Client: A glutamate on a target helix meets a cluster of aromatic side chains and an arginine from my antibody Fv. The target is a glyoxalase/fosfomycin resistance/dioxygenase domain-containing protein from Eubacteriales.

Target sequence: MEFMIQLYVSNAEEAIALYKEAFDAELKCIDYTPERTVLHSEIEAYGQKIAIATAEDTPVTGTVFQIDVKMKKEEDVRRAYEILKEDSVVNVPLGPCFFSPCMVDFVDKFKVRWCLFVI

Starting design: VH: EVQLVESGGGLVQPGGSLRLSCAASGFTFSRYFMHWVRQAPGKGLEWVAYIMVADGYAYYADSVKGRFTISADTSKNTAYLQMNSLRAEDTAVYYCARRPLRLKIYGLDYWGQGTLVTVSS VL: DIQMTQSPSSLSASVGDRVTITCRASQSIDNDLAWYQQKPGKAPKLLIYSASSLQSGVPSRFSGSRSGTDFTLTISSLQPEDFATYYCQQGDSNPWTFGQGTKVEIK

Computed backbone of the complex, before any changes:
């Protein structure tokens, strides 16, 4: 059994491009609707997949979930955040915290909440 | 055309200071890490430091930590290496090199021609 | 620090020979390995990044491979312009480290 996170975003092609850059991900598959929105896609980074599709409504950030990304090096956190930070809302600024020498907690332009960190 | 041009090398006495410059052109400077790598005469390559241009995060080799400071000025598209408390073992050709921020490149894809630093009495 | 051990330290070869140079990392570095070529009096030139990816503008006779912590640069048919010193380099962990170099000389 494996779990996979499914993201629904307003501009899925833009999100795919941004997350590929931020996480050094590879696009594994993409399927389109007849209206040329993204019906389904999968990106893979570090052997793990995230699915991305076009939202039918305006996405909102809920209070229940965030995606925690444990990264190998501090530069990886800084690189990914530099790519994702435009039009983001920061919850905890980039820097040390009680569990990590380098973490950032934010909501990106697609309304996805991330915590990027190293141990 | 991508260009990296080092300058500021020369002869300096032990304990002295020097600032190297790496003028960049032909690419978006803030989308890169800038590195300094040195090579003593007749020897191999030794990594010195890097900086993430966009946010100023830097890391140093233990042999230079506390003595050297890497910096970047995005308004001038220039990286710097401030070298203080120079020692004879710092004598080398100093290269600047770049690494893309975005790409799966774990290597330095473009290098300058180098500038010689000689530390001798 | 991760030590990068190259072998051989030098070799002599003829034009047309197949040449292999190896680099062993002291611990796992994933695919975070690059190969460089350096000619006398010149800056190093990136040949291979991410262990096996060929840099743009580099001839296809150059290739890189990985087996665990052992990395190999192969020149399938040595050309006159390939006589140089070759370095491996890891970027998986700070500080970045280079191998000591392998000099390829004309026989």
């Amino acid at each position: 059994m494996e779990f996979m996170i499914q993201l629904y975003v307003s501009n899925a092609e833009e999100a795919i491009a941004l997350y590929k850059e931020a996480f050094d991900a590879e696009l594994k598959c993409i399927d389109y609707t007849p209206e040329r929105t993204v019906l389904h896609s999968e990106i893979e980074a570090y052997g793990q997949k995230i699915a991305i599709a076009t939202a039918e409504d305006t996405p909102v950030t809920g209070t229940v979930f965030q995606i925690d990304v444990k990264m190998k090096k501090e530069e990886d956190v800084r690189r990914a955040y530099e790519i994702l930070k435009e039009d983001s809302v920061v919850n905890v600024p980039l820097g040390p915290c009680f569990f990590s020498p380098c973490m950032v907690d934010f909501v990106d332009k697609f309304k996805v909440r991330w915590c990027l960190f190293v141990i | 055309e991508v260009q990296l041009v080092e300058s500021g090398g020369g002869l300096v006495q032990p304990g002295g200071s020097l600032r190297l410059s790496c003028a960049a052109s032909g690419f978006t400077f803030s989308r890169y890490f800038m590195h300094w790598v040195r090579q003593a005469p007749g020897k191999g390559l030794e990594w010195v430091a890097y900086i993430m241009v966009a946010d100023g995060y830097a890391y140093y080799a233990d042999s230079v930590k506390g003595r050297f400071t890497i910096s970047a000025d995005t308004s001038k598209n220039t990286a710097y290496l401030q070298m203080n408390s120079l020692r004879a073992e710092d004598t080398a050709v100093y290269y600047c090199a770049r690494r893309p921020l975005r790409l799966k490149i774990y290597g330095l894809d473009y290098w300058g021609q180098g500038t010689l630093v000689t530390v001798s009495s | 620090d991760i030590q990068m051990t190259q072998s051989p330290s030098s070799l002599s070869a003829s034009v047309g020979d197949r040449v292999t140079i190896t680099c062993r990392a002291s611990q796992s570095i994933d695919n975070d390995l690059a190969w460089y070529q350096q000619k006398p009096g010149k800056a190093p030139k990136l040949l291979i990044y991410s262990a096996s990816s060929l840099q743009s503008g580099v001839p296809s006779r150059f290739s890189g491979s990985r087996s665990g912590t052992d990395f190999t640069l192969t020149i399938s048919s040595l050309q006159p312009e390939d006589f140089a010193t070759y370095y491996c380099q890891q970027g998986d962990s700070n500080p970045w480290t280079f191998g000591q170099g392998t000099k390829v000389e004309i026989k």

Consultant: That glutamate is E75. Binder residues carry VH or VL, unprefixed residues are the target's, and numbering is sequential along each chain. Every structure and outcome here is a computed prediction, and none is measured.

Client: VH M52 rests against R78, R79 and E82, and VH K104 against D24. My colleague expects VH M52F/K104R to bind more poorly than the starting design. Is that so?

Consultant: Yes, the prediction agrees. No reliable pose emerges. A rigid ring may fit the helix less well than flexible methionine, but either change could be responsible.

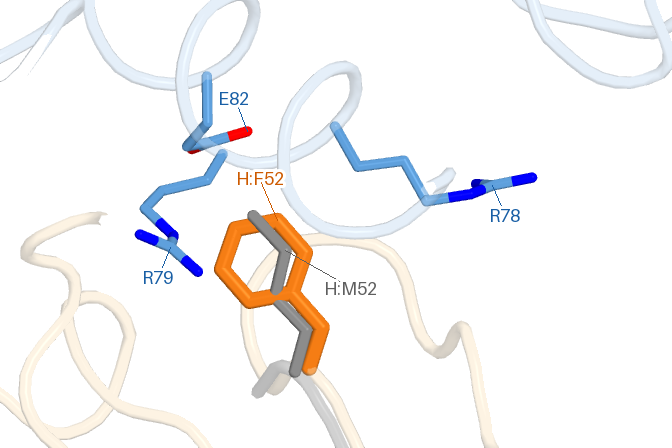
VH M52F with target R78, R79 and E82; close-ups show the old side chain in gray, the new in orange and target residues in blue. Each close-up shows one of several predicted models, with close polar atoms joined by dashes; a bond that most other predictions lack is treated as absent in the text.

Client: VH L101 lies against R79 and E82, and its backbone hydrogen-bonds to R79. Does VH L101E enhance binding?

Consultant: No, predicted binding is diminished, and the pose is uncertain. Glutamate probably gives up leucine's nonpolar packing while bringing a negative charge near E82.

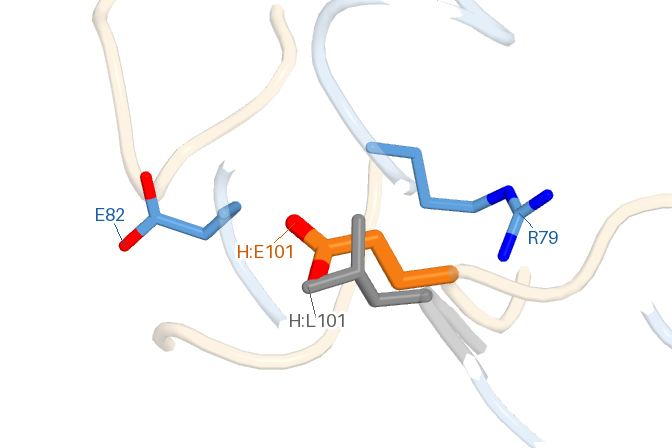
VH L101E with target R79 and E82.

Client: VL D92 forms a salt bridge with K72. Does VL D92I bind less or more avidly than the starting design?

Consultant: Far less avidly, by prediction, with no dependable placement. Isoleucine cannot pair with lysine's charge, which suggests that this bridge is an anchor.

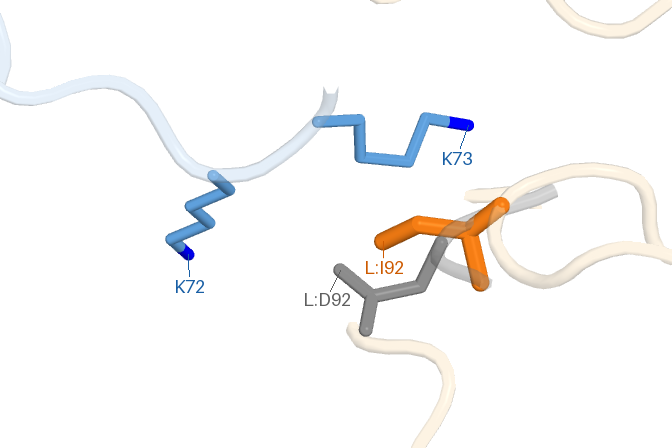
VL D92I with target K72 and K73.

Client: VH Y57 lies across E74, E75 and R78, while VH R99 bridges to E75 near the like-charged R79. Assess whether VH Y57E/R99Y damages binding.

Consultant: It does; modelled binding suffers badly. The new contacts are unresolved. Losing a partner for E75 and putting an acid beside two glutamates could both hurt, and their effects cannot be separated.

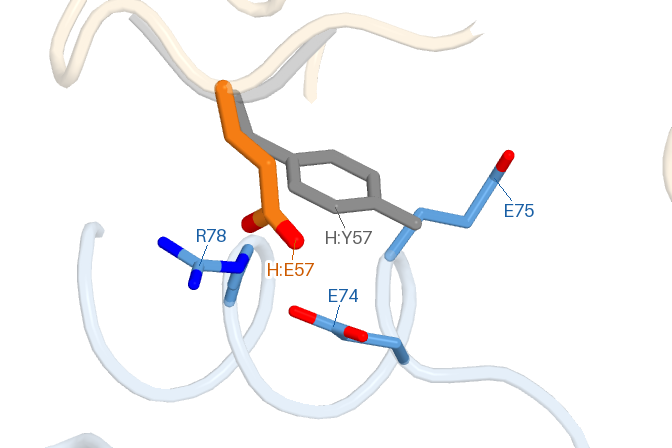
VH Y57E, laid onto the earlier design's pose, with target E74, E75 and R78.

Client: VH L103 only grazes D24 and R79. With VH L103D, would the binder hold on more firmly?

Consultant: Yes, more firmly in the prediction, making this the best design so far. The aspartate merely brushes D24, so contacts don't explain the gain. A small polar residue may suit this lightly engaged position.

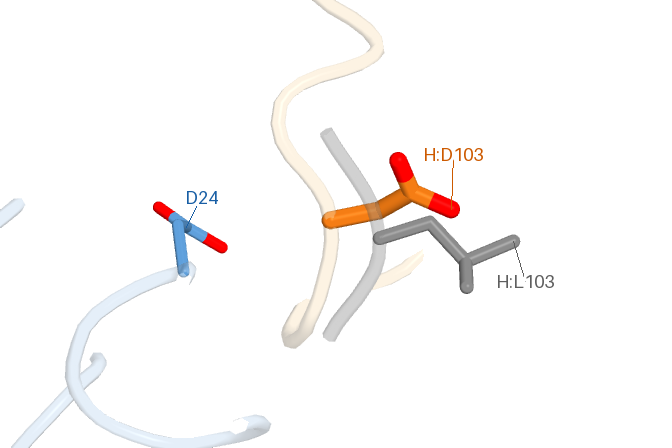
VH L103D with target D24.

Client: VH Y106 skims K73, E75 and D76. Is my colleague right that adding VH Y106R weakens binding?

Consultant: No, it is predicted to bind more strongly, and the change is kept. Arginine finds no lasting target contact. General attraction to nearby acids is possible, but that is a guess.

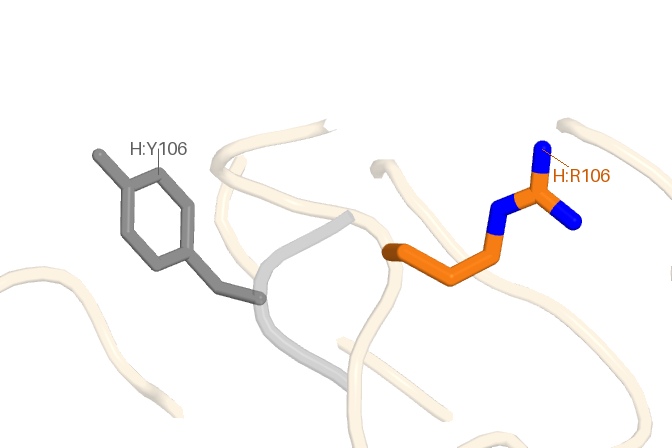
VH Y106R, with the old binder laid onto the new pose and no target residue close enough to draw.

Client: Neither VH I105 nor VL W96 touches the target consistently. Is binding enhanced by VH I105R/VL W96R?

Consultant: Yes, computed binding is enhanced, and both changes join the best design so far. VH R105 settles against D24 and forms a salt bridge, while VL R96 sits near the like-charged K73. The bridge is a plausible benefit, though neither change is examined alone.

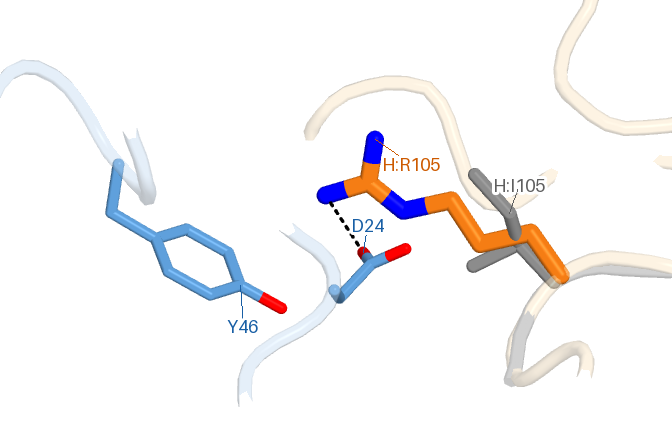
VH I105R with target D24 and Y46.

Client: VH D55 pairs with R78, and VH Y57 still covers E74, E75 and R78. Is VH D55S/Y57R less or more avid than the best design so far?

Consultant: Much less avid, as modelled, and without a trustworthy pose. Removing the acidic partner of R78 and placing a positive charge nearby may create repulsion, and losing the aromatic ring may cost packing. Neither change can be singled out.

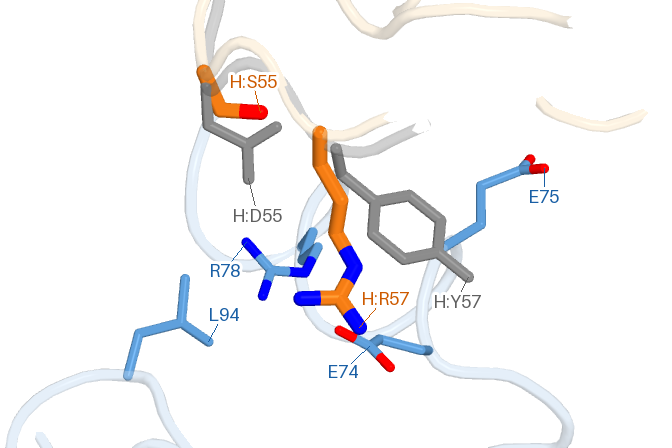
VH D55S/Y57R, laid onto the earlier design's pose, with target E74, E75, R78 and L94.

Client: VL S93 lightly touches K72 and K73. Assess whether VL S93N harms binding.

Consultant: It doesn't; predicted binding is stable. Asparagine gains a hydrogen bond to K72, which perhaps only replaces bonds to water. The change is not kept.

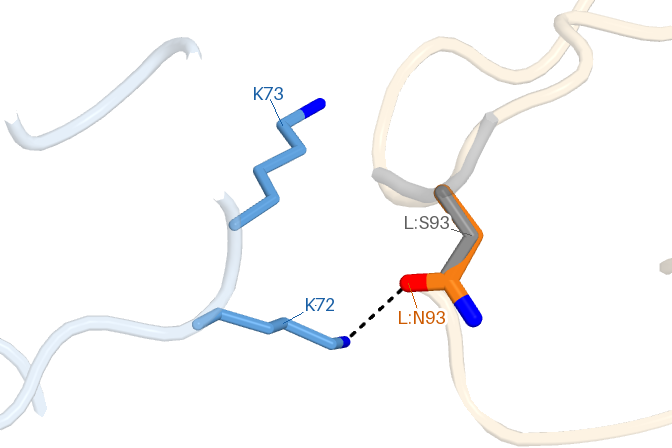
VL S93N with target K72 and K73.

Client: VH K104 now rests against D24 and R79, hydrogen-bonds to Y46 and forms a salt bridge with D76. Would VH K104D give a firmer hold?

Consultant: No, the expected hold is about as firm as before, so lysine stays. Aspartate still meets R79 but lies near the acids D24 and E75. VH R105 trades its D24 bridge for a hydrogen bond to Y46, and VL R96 is no longer close to K73. These rearrangements may offset the lost interactions.

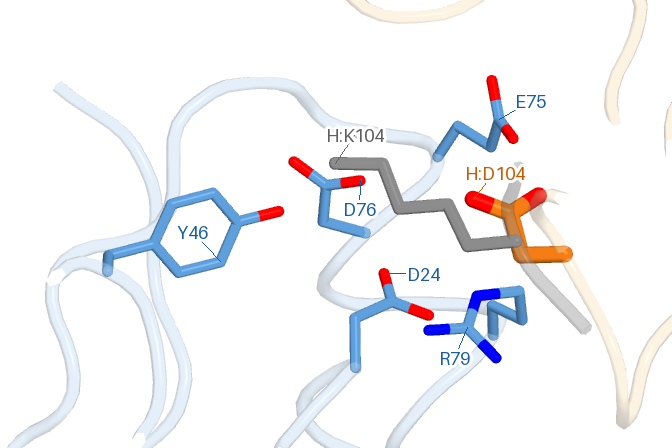
VH K104D with target D24, Y46, E75, D76 and R79.

Client: VL S28 just reaches K72. My colleague thinks VL S28G binds more poorly than the best design so far. Do you agree?

Consultant: No, computed binding is comparable, and serine stays. Glycine has the same glancing contact, so the hydroxyl probably contributes little.

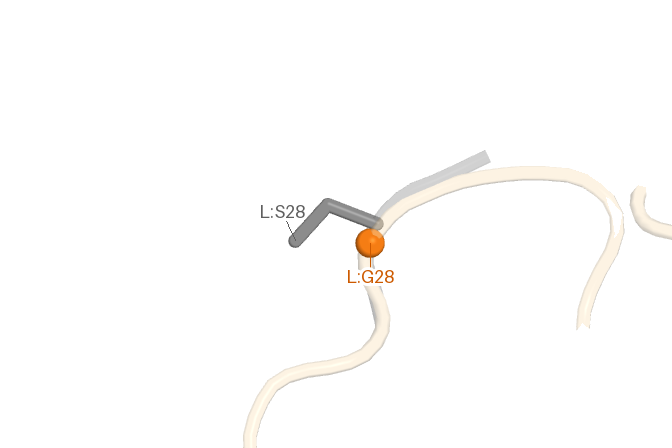
VL S28G, with no target residue close enough to draw.

Client: Back at VL S93, on the fringe of K72 and K73, does VL S93G enhance binding?

Consultant: No, it is essentially unaltered in the prediction, and the change is dropped. Glycine brushes only K73. With serine, asparagine and glycine faring alike, this side chain seems to matter little.

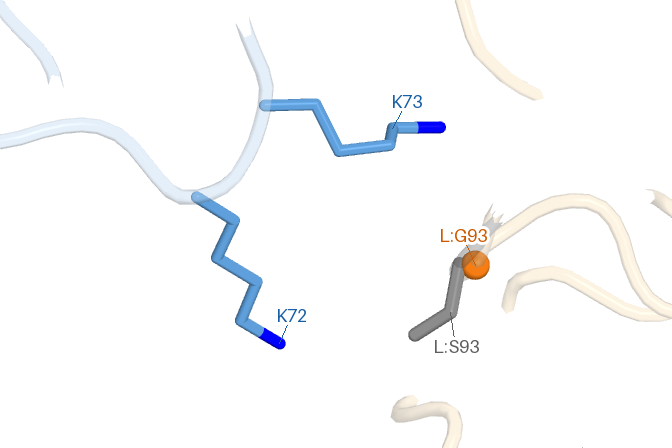
VL S93G with target K72 and K73.

Client: VL S28Q replaces the other serine that grazes K72. Does that design bind less or more avidly?

Consultant: About equally avidly, as predicted, so it is not carried forward. Glutamine makes no persistent contact, consistent with a position at the rim of the interface.

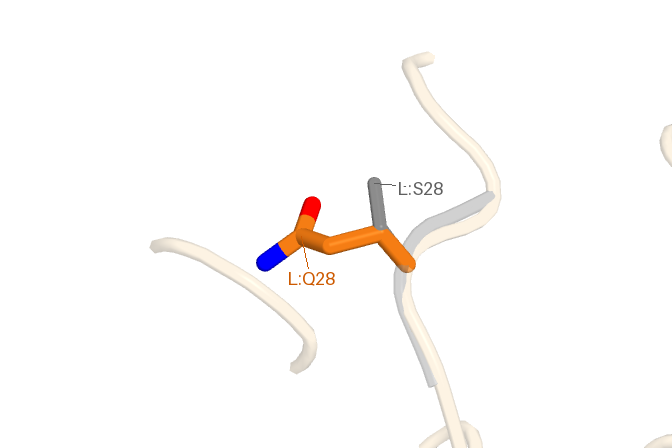
VL S28Q, with no target residue near enough to show.

Client: In the best design so far, VH D103 makes only faint contact with R79. Assess whether VH D103Y damages binding.

Consultant: It does; predicted binding suffers, and aspartate stays. Tyrosine also just skims R79, but neighbouring VH R102 loses its packing against I83. Since aspartate outdoes both leucine and tyrosine, its size or charge may help position the loop.

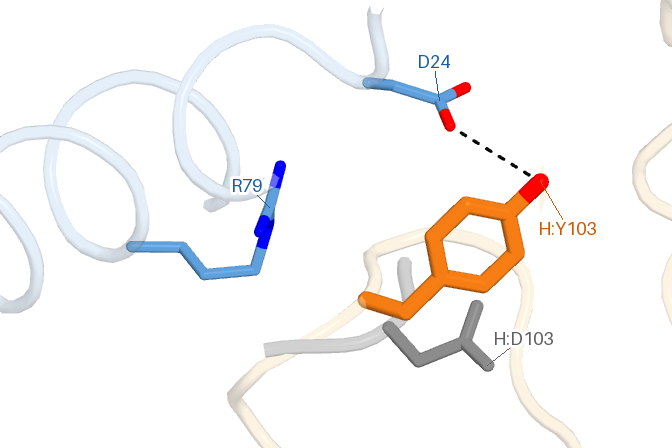
VH D103Y with target D24 and R79.

Client: VH R102 lies against E21 and I83, with a salt bridge to E21. Would VH R102K hold the target more firmly?

Consultant: No, the modelled grip is about the same, and arginine stays. Lysine still touches E21 but lacks the bridge and the I83 contact. A new backbone hydrogen bond from VH D103 to E21 may compensate.

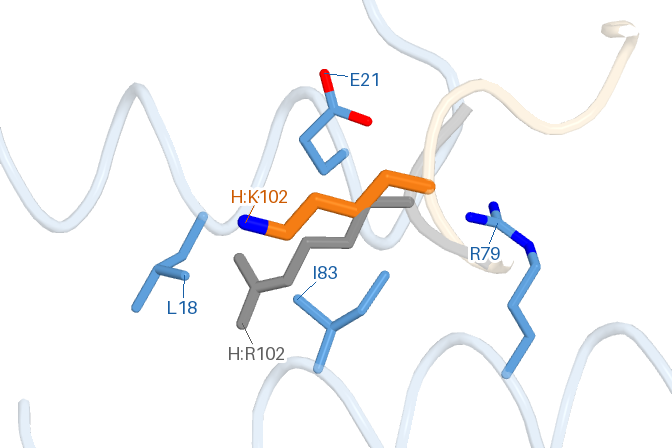
VH R102K with target L18, E21, R79 and I83.

Client: Which design is best overall?

Consultant: The one carrying VH L103D/I105R/Y106R and VL W96R. It is predicted to bind far better than the start, with moderate confidence in its interface.

Final design: VH: EVQLVESGGGLVQPGGSLRLSCAASGFTFSRYFMHWVRQAPGKGLEWVAYIMVADGYAYYADSVKGRFTISADTSKNTAYLQMNSLRAEDTAVYYCARRPLRDKRRGLDYWGQGTLVTVSS VL: DIQMTQSPSSLSASVGDRVTITCRASQSIDNDLAWYQQKPGKAPKLLIYSASSLQSGVPSRFSGSRSGTDFTLTISSLQPEDFATYYCQQGDSNPRTFGQGTKVEIK

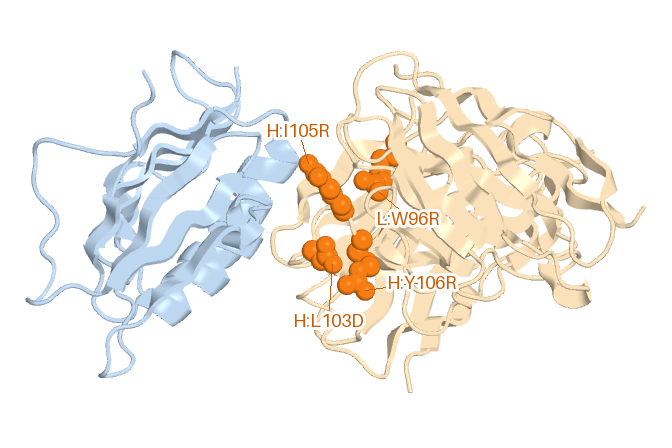
The final complex, with the target pale blue, the binder pale orange and side chains that differ from the start as orange spheres.

Client: What does this target want from a binder?

Consultant: The predictions favor matched charges around a packed centre. Aromatic VH F33, VH Y50 and VH Y57 surround E75, with VH R99 as its positive partner. Nonpolar VH M52 and VH L101 lie against R79 and E82. Acids at VL D92 and VH D55 pair with K72 and R78, respectively. Single changes support VL D92 and VH L101 directly; the case for the others rests on paired changes or contacts alone.

In CDR-H3, the predictions favor aspartate at VH 103 and arginine at VH 106, although neither makes a firm contact. They also favor arginine at VH 105, facing D24, in combination with VL R96. VH R102 tolerates lysine, VH K104 tolerates aspartate, and the changes at VL S28 and VL S93 offer no gain.

They argue against removing the acid at VL 92, adding one at VH 101, placing a bulky residue at VH 103, or replacing VH Y57 together with either salt-bridging residue, VH D55 or VH R99.